# A minibinder for the aspartate/glutamate leucyltransferase of Saccharophagus degradans

Target sequence: MTDLNELKLFATTPHPCSYLDDRDATTVFIDPEVSVDQNLYSQLTNYGFRRSGKHIYRPACKTCQACIPIRVDVETFTPNRSQQRCLRKNKDLTVTVVSTIDTDEHYTLYAKYIERRHSDGDMYPPKRDEYRSFLSAQWGVTKYLEFRNSENSLIGVAVADQLKNGISAVYTFFDPNEQKRSLGVYAVLAQIEWAQKQSNRYVYLGYWIKECQKMSYKTLYKPFELFINNQWLTFI

Starting binder sequence: MSKFEKRIKDTLRGAIEVLDEKPSNLGFEFEVKDGIARIWVFNKDGDLIVIIDIPNEDPDDDNVDFDEVLSDDLL

Structure prediction before any mutation:
């Protein structure tokens, strides 16, 4: 199997950071010729890598260390009062694992989500081919959690990758008209519950940036771990 | 300073930097047992907020550090 010390890495040229003003960002990618399987992907995720479509990357900014990998310890996870309320509000939803989200129904929800909530982001305007490329199943590990109400209407989707001992939360989109449900919070809680049922230890939530208020929600799922000085530290 | 001590200091510094608590308000407990340094970090109210485990292990360089600058293969 691939020795991580021998893995070829490629860097982008510096470009403006998407999260912090006036900062340059550099991204490192895994050699696209490498055959990726669940084991390699799991190892890389533990070193702070994530995927975007078929590509595996991590931040490697020269002068900035603000992007810190974060994962939730689901074995000891305890929901706070707000999270418990969110679970009760969504007790009517059915959670189902499905094999594809490349249907008109799923894409329509994604497009509505992007147009209503992220019209200033890199994914706007929504396009079907980019949706497929971004959220397609990879390496046999991708699972799709569907949330449907009692009328069988599609309310949300969580795209998650199954790792050796954890679940990586890749992306979540949901009905923006259901604001009272707090579906962003619910989707994280549903993935935590799914991870627990699969006897996994962690849910990986990508990167946390202390200075970025949009990401402050990630540290509300406790206990969590941060990847600092090449190791995972526990925060209670 | 030993390699082990440097790892302890660098890791603790990194942990403190992500906390909102003023460093002078933090409490610490420290134990070295069976080649592992454990640090418990407490807030001003005495609550445990961080647990750090640092092995005094010199791995056969199998541990990868991806924070270093990449080679110039592409650039």
């Amino acid at each position: 199997m691939t020795d991580l010390n021998e893995l070829k890495l490629f860097a982008t040229t510096p470009h403006p950071c998407s999260y912090l003003d006036d900062r340059d960002a550099t991204t490192v990618f895994i050699d696209p010729e490498v055959s990726v399987d669940q084991n390699l992907y799991s190892q890389l995720t533990n070193y702070g890598f994530r995927r975007s479509g078929k590509h595996i990357y991590r931040p490697a900014c020269k002068t900035c260390q603000a992007c810190i990998p974060i994962r939730v310890d689901v074995e000891t996870f305890t929901p706070n009062r707000s999270q418990q309320r969110c679970l009760r509000k969504n007790k009517d939803l059915t959670v189902t694992v499905v094999s594809t989200i490349d249907t008109d129904e799923h894409y329509t929800l994604y497009a509505k989500y992007i147009e209503r909530r992220h019209s200033d982001g890199d994914m706007y305007p929504p396009k079907r081919d980019e949706y497929r490329s971004f959220l397609s199943a990879q390496w046999g590990v991708t699972k799709y959690l569907e949330f449907r109400n009692s009328e069988n209407s599609l309310i949300g989707v969580a795209v998650a990758d199954q790792l050796k001992n954890g679940i990586s939360a890749v992306y979540t989109f949901f009905d923006p008209n259901e604001q009272k449900r707090s579906l962003g919070v619910y989707a994280v809680l549903a993935q935590i519950e799914w991870a627990q049922k699969q006897s996994n230890r962690y849910v990986y939530l990508g990167y946390w940036i202390k200075e970025c208020q949009k990401m402050s929600y990630k540290t509300l799922y406790k206990p969590f771990e941060l990847f600092i000085n090449n190791q995972w530290l526990t925060f209670i | 300073m030993s390699k082990f001590e440097k790892r302890i200091k660098d890791t603790l510094r990194g942990a403190i930097e992500v906390l909102d608590e003023k460093p002078s308000n933090l409490g610490f407990e420290f134990e070295v047992k069976d080649g592992i340094a454990r640090i418990w970090v407490f807030n001003k109210d005495g609550d445990l907020i961080v647990i750090i485990d640092i092995p005094n292990e010199d791995p056969d360089d199998d541990n990868v550090d991806f924070d270093e600058v990449l080679s110039d293969d592409l650039l």

All structures and binding effects described here are computed, and none is measured in a laboratory.

## The first helix and the surface around target W208

The first variant changes the starting design, our initial reference, by D to H at position 10, A to M at position 15 and V to W at position 18. The predicted outcome is a much less stable complex.

All three sit in the binder's first helix. V18 nestles among target W208, L226, I228 and F235, whereas the tryptophan leaves L226 and F235 and reaches toward target Q65, A66, I68 and K210. Binder H10 gains a backbone hydrogen bond with target N229 and M15 meets target L233, but T11 loses its bond to target N229, and E17 and L19 lose their backbone bonds with target K210. The indole is probably too bulky to let the helix sit as before, though its effect is not isolated.

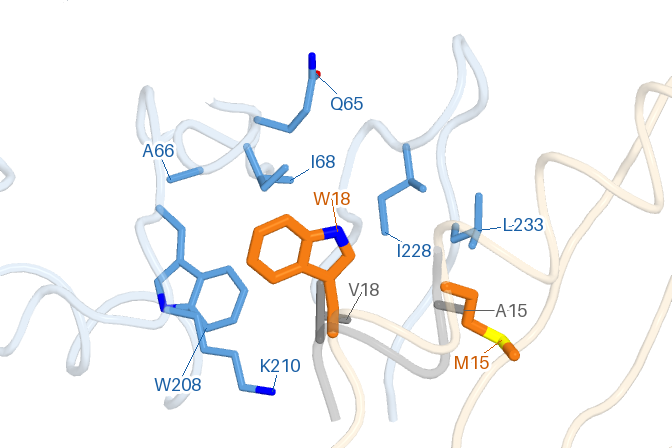
V to W at position 18 and A to M at position 15, with old side chains gray, new ones orange and target residues, including W208, K210 and L233, blue. Throughout, dashed lines are the polar contacts of just the one model drawn; the text counts only contacts that most of the models share.

Next come E to Q at position 17, V to D at position 18 and L to Y at position 19. The model says these greatly weaken the interface.

It cannot place this binder reliably, so only the old contacts can guide us. In the reference, the end of the helix and the following loop bond with target K210 and cover target F235. Burying a carboxylate in the hydrophobic site of binder V18 is the likeliest cost.

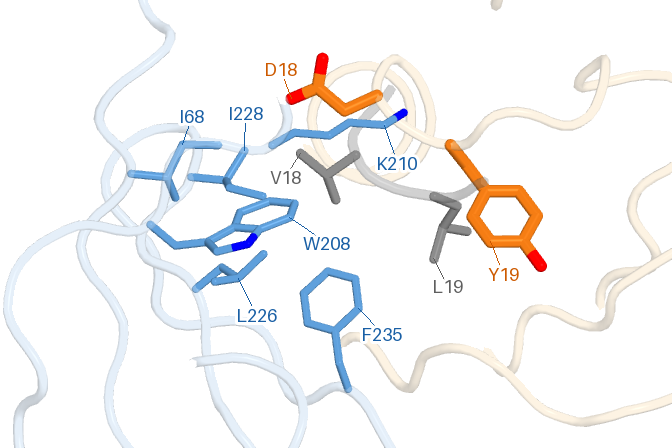
V to D at position 18 and L to Y at position 19, with target W208, K210, L226, I228 and F235.

## The strand pairing at target I236

With I to K at position 49, the binder is expected to bind less tightly than the reference.

This residue lies in the binder's third strand and pairs, backbone to backbone, with target I236. Lysine keeps that pairing and adds a hydrogen bond to the same residue's backbone, but it brings a positive charge close to target K222. Binder I51 also loses its contact with target I236. Repulsion and poorer packing plausibly outweigh the extra bonding.

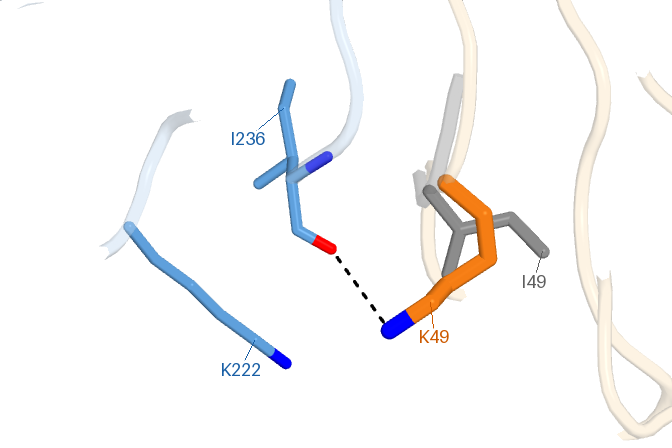
I to K at position 49, with target K222 and I236.

## The helix face along target N229 to L233

On its own, A to M at position 15 is predicted to enhance affinity slightly, and this variant becomes the reference.

The alanine only grazes target I228, L233 and F235, while the longer, flexible methionine rests against L233. Binder R7 gains a backbone hydrogen bond with target N229, although D53 loses its bond with target Q231. Better hydrophobic filling probably explains the gain, which also suggests that methionine was not the main trouble in the first variant.

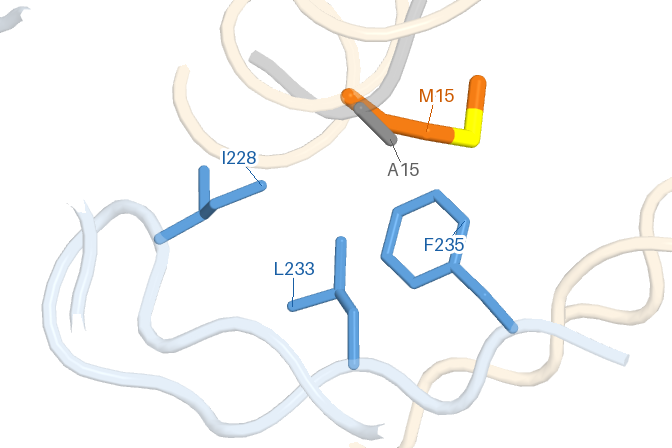
A to M at position 15, with target I228, L233 and F235.

Here M to L at position 15, I to V at position 52 and P to H at position 55 lower predicted binding.

Leucine contacts target L233 and F235, and the shorter valine in the third strand still reaches L233. Histidine gives up the proline's faint contact with target Q231. Elsewhere, the salt bridge between binder D20 and target K210 disappears. That loss may matter, but the contacts at the substituted positions do not explain the decline.

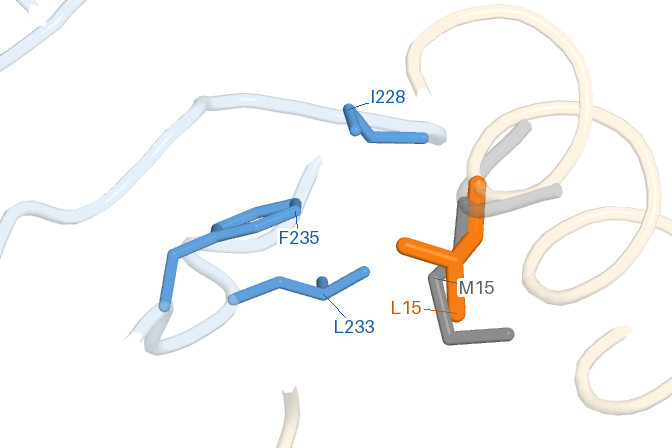
M to L at position 15, with target I228, L233 and F235.

The computed outcome of R to K at position 7 with D to N at position 53 is a slightly more stable complex, and both substitutions are carried forward.

In the first helix, lysine keeps the arginine's backbone bond with target N229, adds a hydrogen bond to that residue's backbone and lies against target Q231. Position 53, in the third strand, only brushes target Q231 either way. Binder M15 now also reaches target F235. The new contacts point toward the lysine, but removing the aspartate's charge could contribute too.

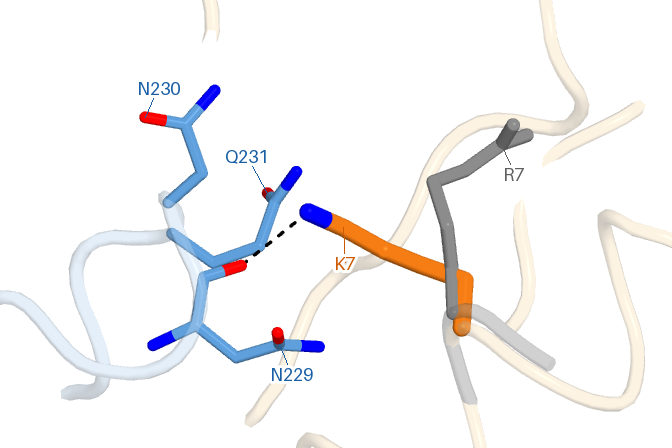
R to K at position 7, with target N229, N230 and Q231.

## The rim of the interface and the paired strand

According to the model, K to Q at position 6 and N to L at position 56 leave the interface about as strong as before, so the reference stays.

Neither position, one in the first helix and one in a loop, holds a lasting contact with the target before or after. Some packing shifts elsewhere, with binder V50 gaining target L233 and M15 losing target F235, to no evident net effect.

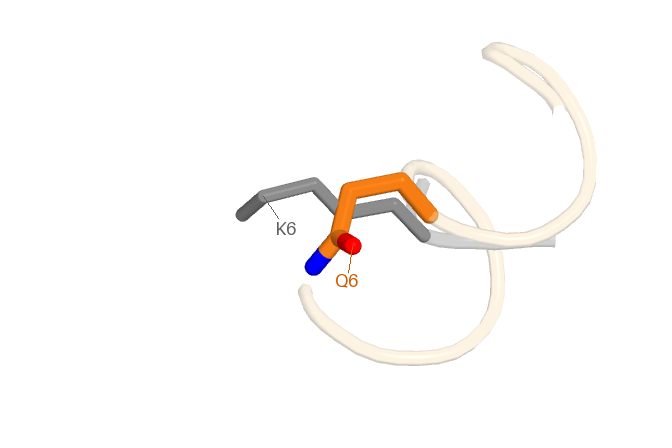
K to Q at position 6, with no target residue near enough to draw.

The variant with F to Y at position 4 is expected to bind about as tightly as the reference, and is not kept.

Neither ring engages the target from this early part of the helix, so the added hydroxyl has no partner across the interface. Binder K7 loses its bond to the backbone of target N229, which hints that this bond is dispensable.

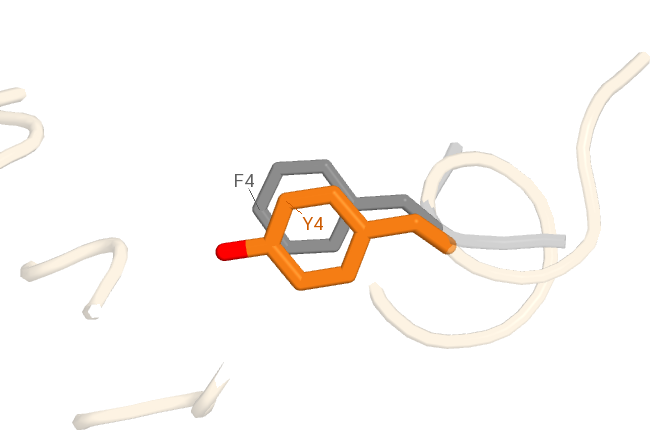
F to Y at position 4, with no target residue within drawing range.

Together, I to V at position 49 and D to S at position 58 are predicted to preserve affinity, leaving the reference in place.

Valine maintains the backbone pairing with target I236, and loop position 58 has no stable partner in either form. Like isoleucine, valine is uncharged, β-branched and well suited to a strand. Set beside the lysine result, this suggests that position 49 can lose a little bulk more easily than it can take a positive charge.

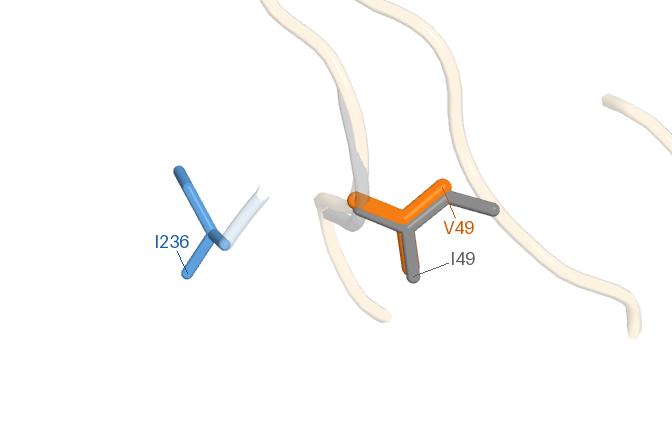
I to V at position 49, with target I236.

## The helix end near target K210

Here V to A at position 18, A to T at position 37 and D to A at position 62 raise predicted binding slightly, and all three enter the reference.

Alanine at position 18 only skims the hydrophobic patch that valine occupied. Position 37, in the second strand, makes no lasting contact, and loop position 62 loses a backbone hydrogen bond with target Y47. Binder I54 does gain contact with target Q231, but the changes are mostly losses and do not account for the improvement. We cannot conclude that alanine itself is preferred at position 18.

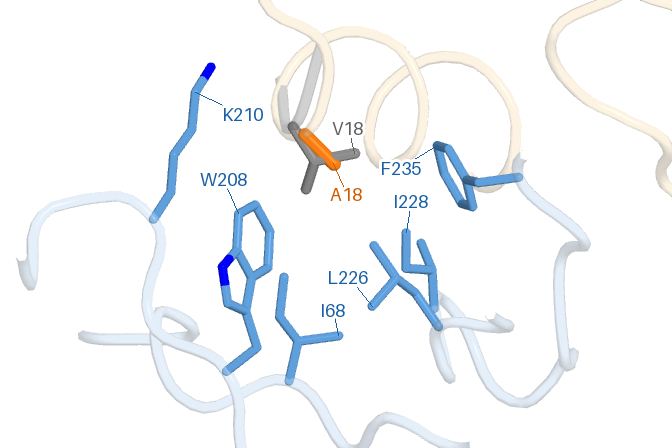
V to A at position 18, with target W208, L226, I228 and F235.

For E to R at position 17, V to I at position 32 and D to N at position 58, the modelled outcome is essentially unchanged stability, and none is retained.

Arginine adds a hydrogen bond to target Q65 and keeps the backbone bond with target K210, which survives the charge reversal. Positions 32 and 58 stay out of the interface. A polar bond at the edge competes with water, which may be why it brings no clear benefit.

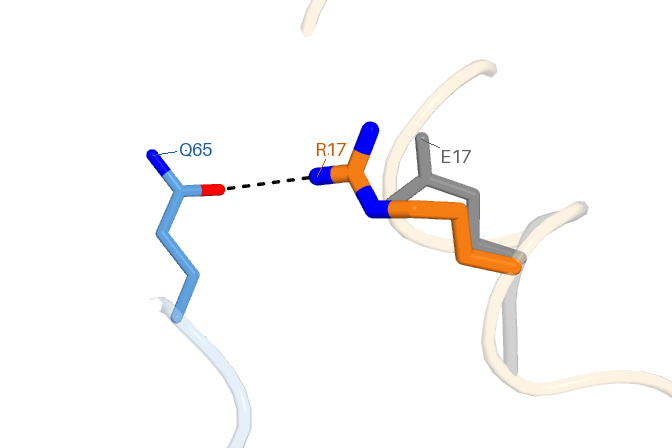
E to R at position 17, with target Q65.

## The third strand against target L233 to I236

The model says D to Y at position 10 and V to Y at position 50 weaken the interface severely.

Tyrosine at position 10 loses the aspartate's marginal contact with target N229. At position 50 it still meets target F235, as valine did, but the whole binder shifts. K7 and T11 lose hydrogen bonds with target N229, and M15 leaves target L233. A large ring at position 50 may wedge the binder out of place, although either substitution could contribute.

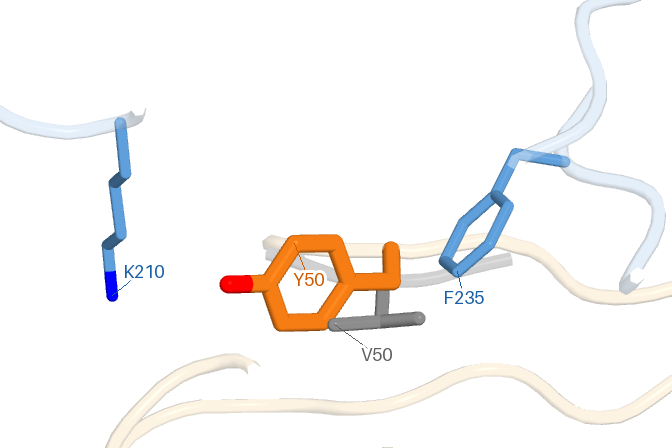
V to Y at position 50, with target K210 and F235 and the old binder superposed on the new pose.

A variant carrying E to A at position 17, I to L at position 51 and I to R at position 52 is expected to bind far less tightly than the reference.

No dependable binding arrangement emerges. In the reference, binder E17 has its backbone bond with target K210, I51 pairs with target T234 and touches I236, and I52 leans on target L233. Putting arginine into that last hydrophobic contact is the main suspect, and losing two adjacent β-branched residues may also unsettle the strand.

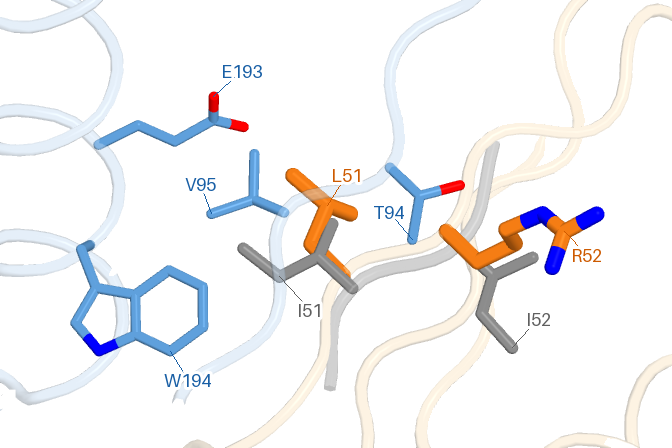
I to L at position 51 and I to R at position 52, with target T94, V95, E193 and W194 and the old binder superposed on the new pose.

## Both ends of the first helix

Compared with the reference, S to T at position 2 and A to V at position 18 are predicted to enhance affinity slightly, and both are adopted.

Position 2 has no persistent target contact as either residue. Valine restores the packing against target W208, L226, I228 and F235, making it the likelier source of the gain. If so, the earlier alanine variant improved because of its accompanying substitutions.

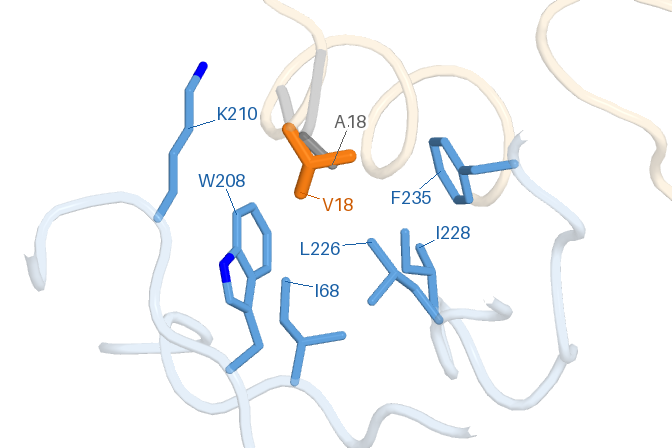
A to V at position 18, with target W208, L226, I228 and F235.

Here K to R at position 6, K to R at position 7 and N to D at position 53 keep predicted binding steady, so the reference stands.

Position 6 still has no partner, and position 53 remains at the fringe of target Q231. Arginine at position 7 keeps the backbone bond with target N229 but lacks the lysine's packing against Q231. Since this undoes an earlier, slightly favorable pair without clear cost, any preference at positions 7 and 53 seems small or dependent on context.

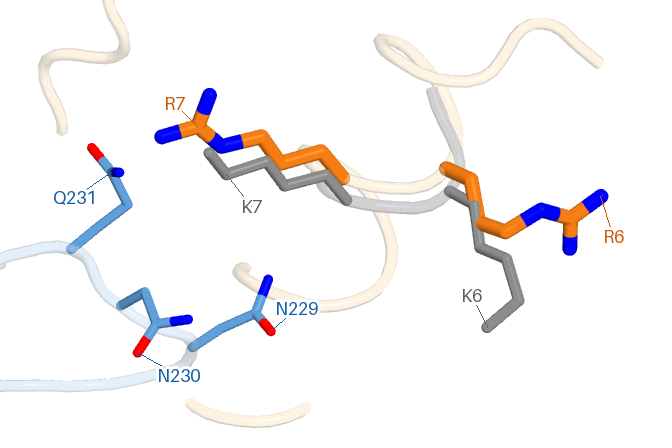
K to R at positions 6 and 7, with target N229, N230 and Q231.

## What the target wants from a binder

The best design differs from the start by T2, K7, M15, T37, N53 and A62. Its small gains add up to a far better predicted complex, with a confidently modelled interface.

Final binder sequence: MTKFEKKIKDTLRGMIEVLDEKPSNLGFEFEVKDGITRIWVFNKDGDLIVIINIPNEDPDDANVDFDEVLSDDLL

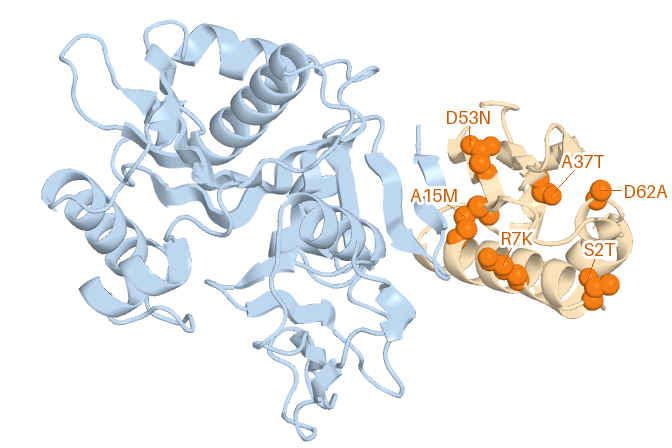
The whole final complex, with the target pale blue, the binder pale orange and side chains that differ from the start as orange spheres.

The predictions favor a binder strand that pairs with target T234 and I236 through positions 51 and 49, while aliphatic L48, V50, I51 and I52 cover target L233, F235 and I236. Isoleucine and valine serve about equally at position 49.

Alongside it, they favor a helix with a compact hydrophobic residue, probably best valine, at position 18, facing target W208, L226, I228 and F235, and a methionine at position 15 to reach target L233. Polar contacts flank this core. Binder K7 and T11 bond with target N229, while target K210 takes backbone bonds from binder E17 and L19 and a salt bridge from D20.

The predictions disfavor a positive charge at position 49, near target K222. They also argue against large aromatics at positions 18 and 50 and charged residues at 18 and 52, although those appear only alongside other substitutions.